Client: The target is an OmpH family outer membrane protein from Pseudomonadota: MKNILLAAITLLLGFSSVNAYSDDEAVISIAVVNVTYLLKNAPEAELASQFLKDRFSPREKTLAEEQDKIKKLEEALDANKASWDAEEVLLRTRELRALTRERTRALEDFREELRFARDSALDDVQKGVFQAIEEVRVERKIDIIIQEYVAASQRVDLTPFVLDYLQEKLDSETEQDTDNNKKGE

The starting binder is a nanobody: QVQLQESGGGLVQAGGSLRLSCAASGNIYVILAAGWYRQAPGKERELVAGIRYRGTTKYADSVKGRFTISRDNAKNTVYLQMNSLKPEDTAVYYCAVLVYPRGPSGPTEYYWGQGTQVTVSS

Computed backbone of the complex, before any changes:
């Protein structure tokens, strides 16, 4: 009678231990995201693009106006070179060279500043997107999110939910800025 | 590719209630955001209430405390509960949804209902 009870107890404990250990840890949840789509369509990316346009558009316009001025001086000099006296030709040539030098320098500075600003904005958007992916992964209790895949069921696609998270984050930041600036300013 | 069926409008006495429904069907993976807009005669269309997928809501100041937006993601349906109705709430109410489609990704798109008339008599 004691030996039958010990065997039954040992069998129950053995099954319980094996079942609890293996079943809970065998399931891995996997999802996918389209990172290229997120980087292109994230609301922060549109804001960054608009910010860059506003910041650099006035200087781009100025550079274009300077090019038009240089072109008009080139055309005038070419059209009148044979009829103007040597002093007039020299004066106009000197003006043309000075404007060209200054615009070349300004254009190089503009390109360098735009490149740094664009690279910084892209880096910030990328960091924001990957942070959002991690937050959604944790929230939905996903073990692995894959960005490079050949095929996946849309059922495991978290892209729209990462977009939603990014929009909520932006809206929260906008409300915070509005509160700081107070109505009527 | 997406169709919206609005219902629940009509004529009601001031102080009464109505519940608007907007059922979306077609090529839908997720409704990212939805809202109710209204347009009274001679006025521009205005946002009345909005709700995002996570449940965050936004209301026009004129309806706060009286109107409640909600959604049922399983049914792709958005609701507007309108309580304590005033004659000023008389307008055509439009449902709008922002859809992330099924299949290969295109851009998200807004879809609009045809509108439902709400008339509040004094």
């Amino acid at each position: 009678m004691k030996n039958i009870l010990l065997a039954a107890i040992t069998l129950l404990l053995g099954f319980s231990s094996v079942n609890a250990y293996s079943d809970d840890e065998a399931v891995i949840s996997i999802a996918v995201v389209n990172v290229t789509y997120l980087l292109k369509n994230a609301p922060e990316a549109e804001l960054a693009s608009q910010f860059l346009k506003d910041r650099f558009s006035p200087r781009e316009k100025t550079l274009a106006e300077e090019q038009d001025k240089i072109k008009k001086l080139e055309e005038a000099l070419d059209a009148n070179k044979a009829s103007w006296d040597a002093e007039e030709v020299l004066l106009r040539t000197r003006e043309l060279r000075a404007l060209t030098r200054e615009r070349t320098r300004a254009l190089e500075d503009f390109r360098e500043e735009l490149r740094f600003a664009r690279d910084s904005a892209l880096d910030d958007v990328q960091k924001g997107v990957f942070q959002a992916i991690e937050e959604v992964r944790v929230e939905r209790k996903i073990d692995i999110i894959i960005q490079e895949y050949v095929a996946a069921s849309q059922r495991v696609d978290l892209t729209p939910f990462v977009l939603d998270y990014l929009q909520e984050k932006l809206d929260s930041e906008t409300e915070q800025d509005t509160d700081n600036n107070k109505k009527g300013e | 590719q997406v169709q919206l069926q609005e219902s629940g409008g009509g004529l009601v006495q001031a102080g009464g209630s109505l519940r608007l429904s907007c059922a979306a069907s077609g090529n839908i993976y997720v409704i990212l955001a939805a809202g109710w807009y209204r347009q009274a005669p001679g006025k521009e269309r205005e946002l009345v209430a909005g709700i995002r997928y996570r449940g965050t809501t936004k209301y026009a100041d004129s309806v706060k405390g009286r109107f409640t937006i909600s959604r049922d993601n399983a049914k792709n349906t958005v609701y507007l509960q309108m309580n304590s109705l005033k004659p000023e709430d008389t307008a055509v109410y439009y449902c709008a949804v922002l859809v992330y489609p099924r299949g290969p990704s295109g851009p998200t798109e807004y879809y609009w209902g045809q509108g439902t008339q709400v008339t509040v008599s004094s």

How does it sit?

Consultant: All structures and binding outcomes here come from a model rather than from measurement. Numbering runs sequentially along each chain, without an antibody scheme. The binder covers a mostly helical surface. CDR1 lies against the target's Q154, P160 and F161, CDR2 faces its acidic E139, D164, E168 and D171, and CDR3 reaches its Y37, Q154, T159, P160 and L163.

Client: The first step is Y53A in CDR2, where the tyrosine rests on target F161.

Consultant: That gives a better predicted binder, which becomes the baseline. Alanine still touches F161, and binder R52 gains a salt bridge to target D164. The tyrosine may be too bulky here.

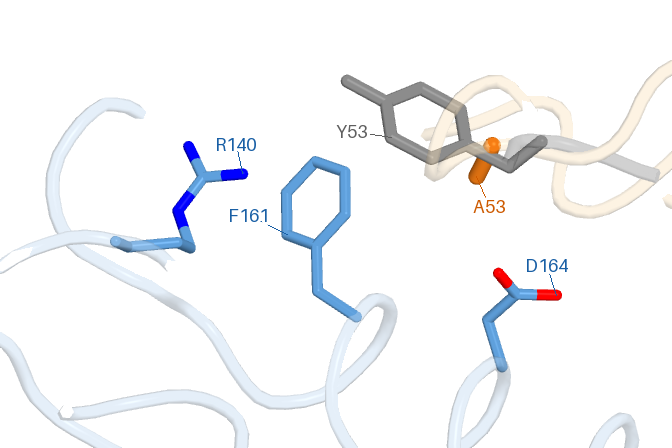
Y53A near target F161 and D164, with the old side chain gray, the new one orange and target residues blue. Only one of the repeated predictions is pictured each time, with dashes for its possible hydrogen bonds; only those that persist from model to model count as bonds in the text.

Client: What about A53L with P104Y? Alanine touches target F161, while the CDR3 proline has no steady contact.

Consultant: The predicted effect is positive, and both carry forward. Leucine spans target P160, F161 and D164. Tyrosine lies against N34, Y37 and T159 and hydrogen-bonds to Y149 and D157. Both plausibly fill unused space, but their contributions cannot be separated.

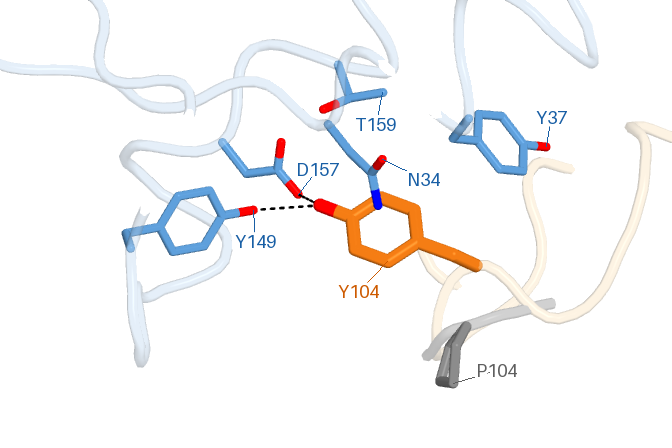
P104Y with target N34, Y37, Y149, D157 and T159.

Client: And L32I in CDR1? The leucine contacts target P160 and L163.

Consultant: The swap is neutral by the score, so leucine stays. Isoleucine keeps P160 and trades L163 for D164, apparently an even exchange.

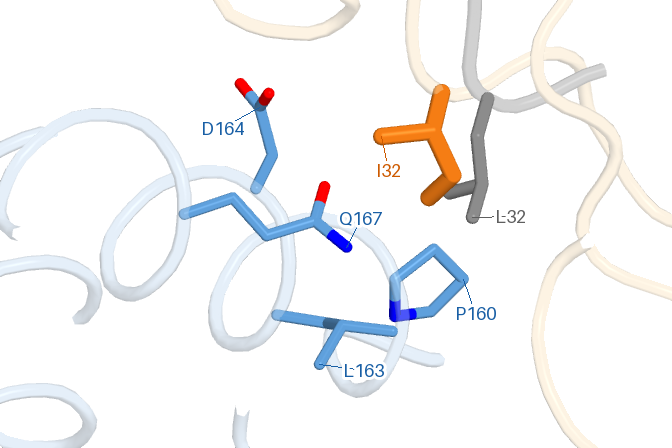
L32I with target P160, L163 and D164.

Client: Nearby, V30 leans on target P160. What does V30H do?

Consultant: It is computed to be unfavorable. Histidine still meets P160, but binder L32 loses target L163. A larger, polar ring may sit awkwardly against the nonpolar proline.

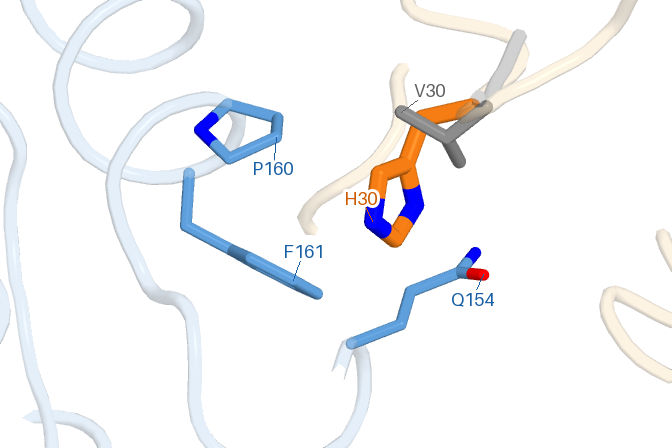
V30H with target Q154, P160 and F161.

Client: Take L53Y with P107E. Leucine covers target P160, F161 and D164, and the CDR3 proline grazes Y37 and N41.

Consultant: The pair is inferior to the baseline by the score. Glutamate forms a salt bridge with target K40, but tyrosine misses P160. Crowding at 53 would fit the first step, though either swap could be responsible.

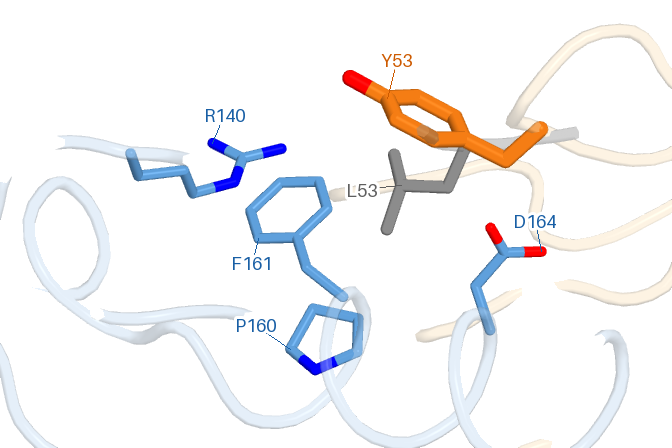
L53Y with target P160, F161 and D164.

Client: In CDR2, R52 lies along target D164, Q167 and E168, forming salt bridges with D164 and D171. How does R52G fare?

Consultant: It makes a poorer predicted binder. Glycine only brushes D164, and losing the side chain's coverage of that helix probably explains the cost.

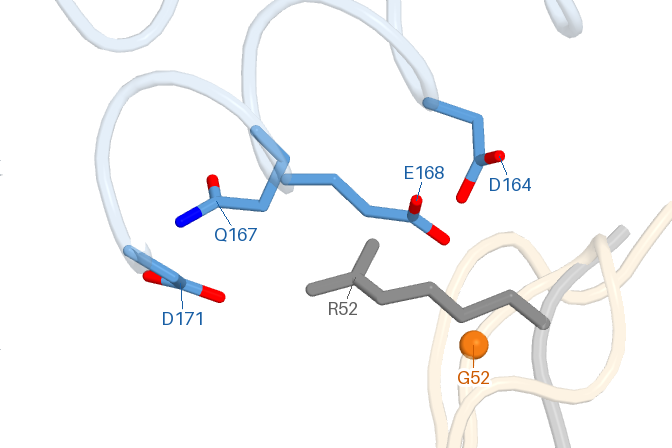
R52G with target D164, Q167, E168 and D171.

Client: Suppose that arginine changes by R52K, alongside Y100H. The CDR3 tyrosine sits against target Y37, T159, P160 and L163.

Consultant: The predicted effect is strongly negative. The model cannot place this binder reliably, so there are no contacts to interpret, and this step alone cannot assign blame.

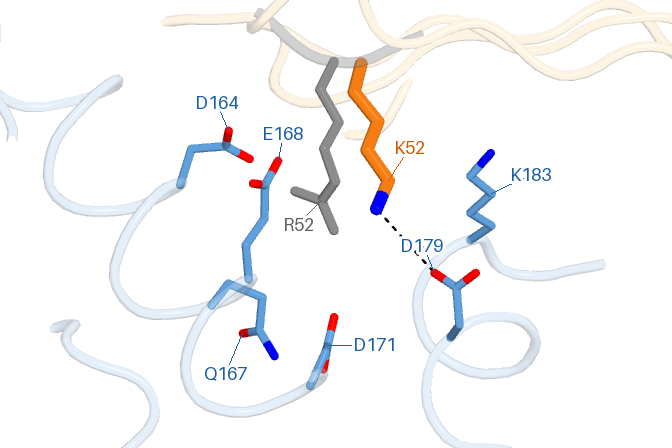
R52K with target D164, Q167, E168 and D171.

Client: How about V30I with L53Y? Valine touches target P160, and leucine touches P160, F161 and D164.

Consultant: Together they are computed to be unfavorable. Isoleucine adds F161, while tyrosine retains only F161. Suspicion again falls on tyrosine at 53, although this step doesn't isolate it.

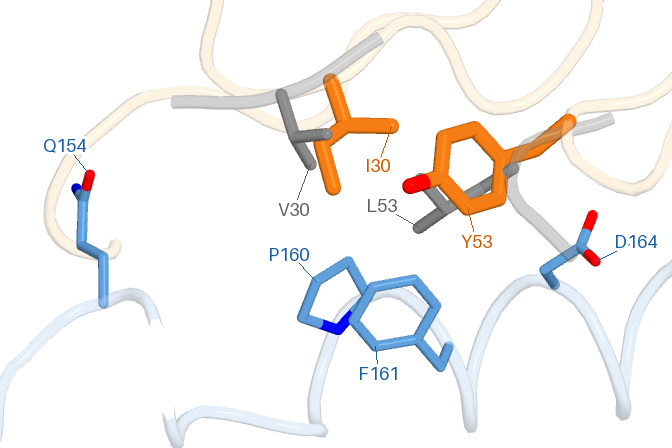
L53Y and V30I with target P160, F161 and D164.

Client: And R52K alone, replacing the arginine that bridges to target D164 and D171?

Consultant: That is a much poorer predicted binder, even without Y100H. Lysine keeps E168 and the D171 bridge but loses D164 and Q167, and binder K58 loses its bridge to target E175. Positive charge alone seems insufficient. The contacts don't explain why lysine fares worse than glycine.

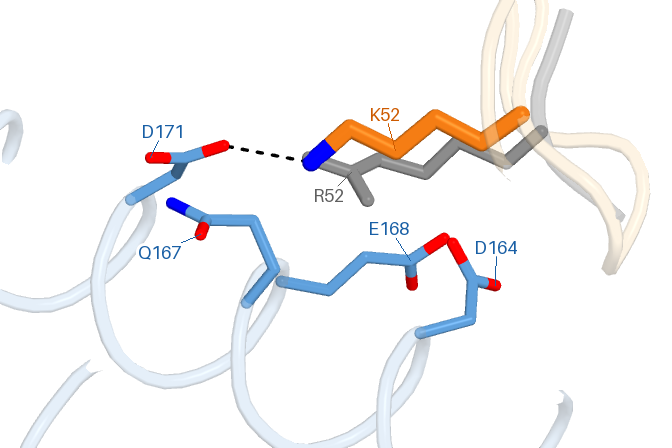
R52K with target D164, Q167, E168 and D171.

Client: What happens with Y100W, given the tyrosine's contacts with target Y37, T159, P160 and L163?

Consultant: The prediction is essentially unchanged, and tyrosine stays. Tryptophan keeps all but L163, suggesting that this patch accepts a larger aromatic without rewarding it.

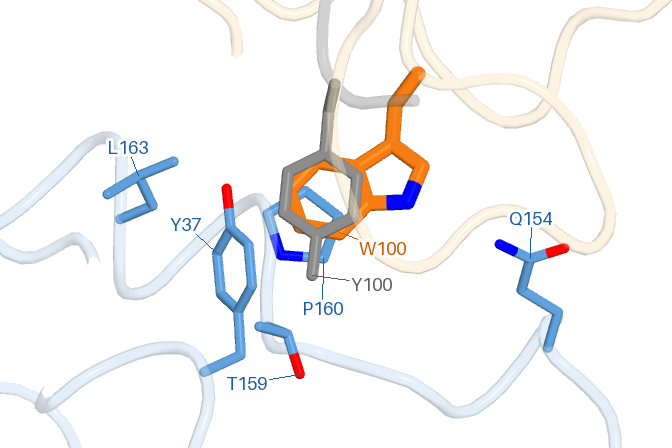
Y100W with target Y37, T159, P160 and L163.

Client: Consider L32Y, replacing the leucine against target P160 and L163.

Consultant: By the score, it is far inferior. Tyrosine reaches L163 and D164 but leaves P160. Binder Y29 also loses P160, and binder R52 loses its D171 bridge. Since isoleucine is tolerated, the ring is probably too large and displaces its neighbors.

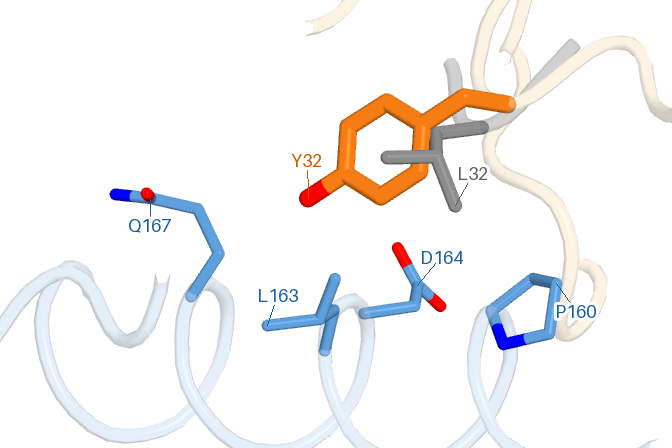
L32Y with target P160, L163 and D164.

Client: Now R54T with Y104G. The CDR2 arginine forms salt bridges with target E139, D164 and E168 and touches F161 and Y165. The tyrosine meets N34, Y37, Y149, D157 and T159.

Consultant: This is computed to be highly unfavorable. Threonine just skims D164, and glycine just skims Y37. Two sets of contacts vanish together, which likely explains the drop without showing which matters more.

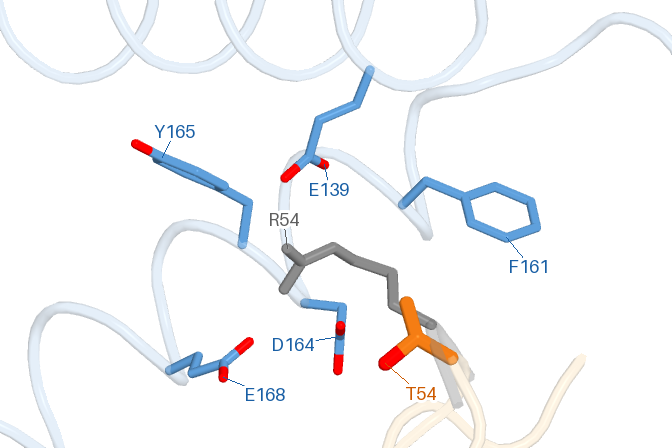
R54T with target E139, F161, D164, Y165 and E168.

Client: What of R52F? The arginine contacts target D164, Q167, E168 and D171.

Consultant: It is roughly level by the score, so the baseline holds. Phenylalanine lies across Q167, E168 and D171 without any salt bridge. A broad, flat ring can apparently compensate for the lost charge.

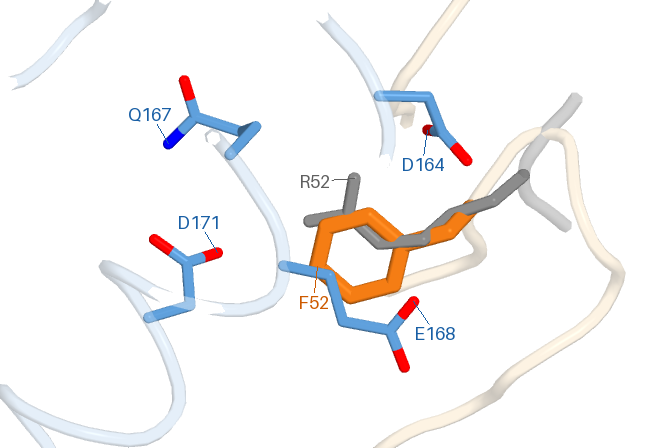
R52F with target D164, Q167, E168 and D171.

Client: And R52Y, again replacing the arginine and its bridges to target D164 and D171?

Consultant: The predicted effect is positive, making this the new baseline. Tyrosine covers D164, Q167, E168 and D171 and hydrogen-bonds to D171. The backbones of binder A33 and L53 also gain hydrogen bonds to D164. The comparison with phenylalanine suggests that the hydroxyl supplies the advantage.

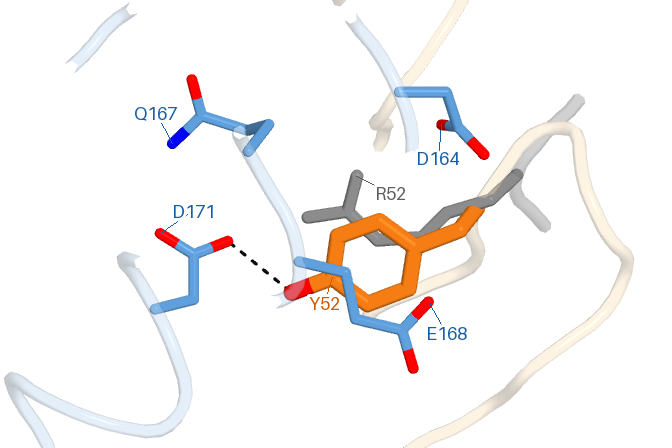
R52Y with target D164, Q167, E168 and D171.

Client: Take A33K with Y52N. The CDR1 alanine's backbone bonds to target D164, and the tyrosine spans D164, Q167, E168 and D171.

Consultant: The result is a far poorer predicted binder. Lysine touches Q167 and bridges to E168 and D171, while asparagine meets D164 and hydrogen-bonds to E168. Binder R54 loses its E168 bridge. The lysine may compete with it, or the missing ring may dominate.

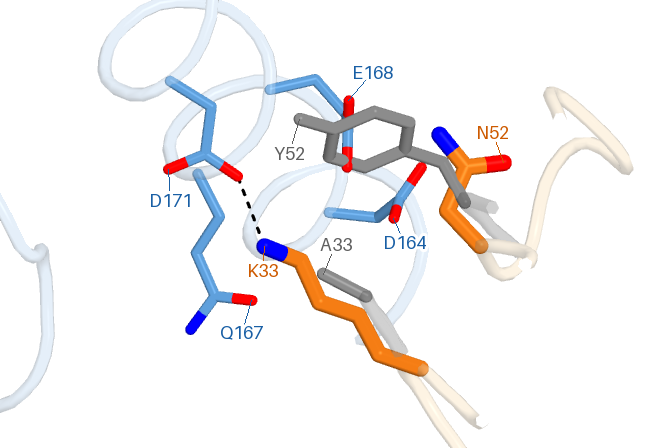
Y52N and A33K with target D164, Q167, E168 and D171.

Client: What does L53P do? The leucine touches target F161 and D164, and its backbone hydrogen-bonds to D164.

Consultant: Its predicted effect is sharply negative, and no dependable binding arrangement emerges. Proline lacks a backbone NH and restricts loop shape, so it may disrupt that bond or distort CDR2.

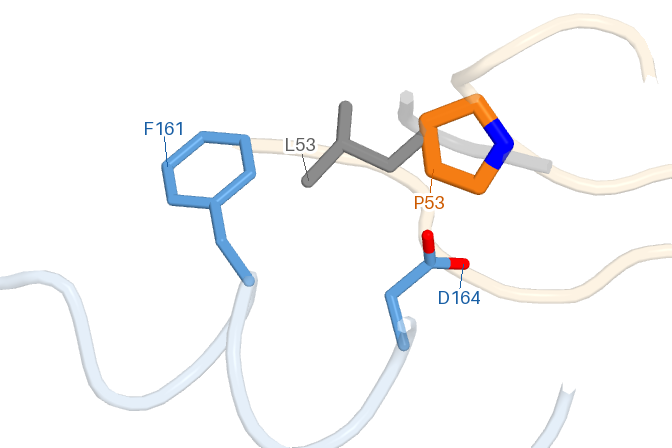
L53P with target F161 and D164.

Client: Which design comes out best overall?

Consultant: The one carrying R52Y, Y53L and P104Y relative to the start. It is a much better predicted binder, with a confidently modelled interface: QVQLQESGGGLVQAGGSLRLSCAASGNIYVILAAGWYRQAPGKERELVAGIYLRGTTKYADSVKGRFTISRDNAKNTVYLQMNSLKPEDTAVYYCAVLVYPRGYSGPTEYYWGQGTQVTVSS

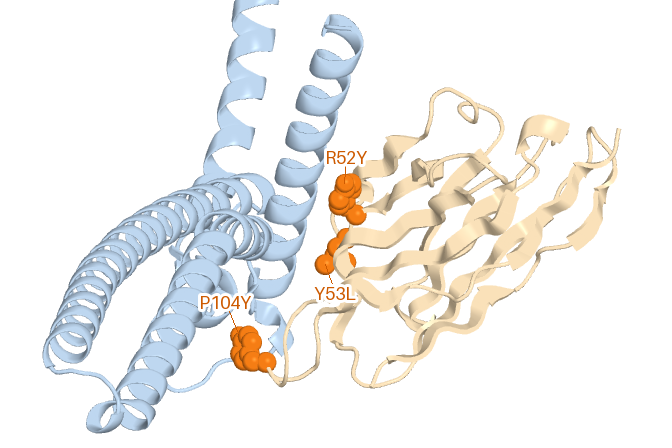
The whole final complex, with the target pale blue, the binder pale orange and side chains that differ from the start as orange spheres.

Client: So what does this target want from a binder?

Consultant: The predictions favor tyrosine at binder position 52, lying along the target's D164 to D171 stretch and hydrogen-bonding to D171. Around target P160, F161 and L163, they favor modest nonpolar side chains: valine at 30, leucine or isoleucine at 32, and leucine at 53, whose backbone bonds to D164. Position 100 takes tyrosine or tryptophan against target Y37, T159 and P160. The best design also uses R54 to pair with target E139 and E168, and Y104 to reach N34, Y37 and D157, though neither is changed in isolation.

The predictions disfavor histidine at 30, tyrosine at 32, glycine or lysine at 52, and proline or probably tyrosine at 53. They also argue against shrinking 54 and 104 together, or combining A33K with Y52N. Although much of this surface is acidic, a well-fitting side chain appears to matter more than an extra salt bridge.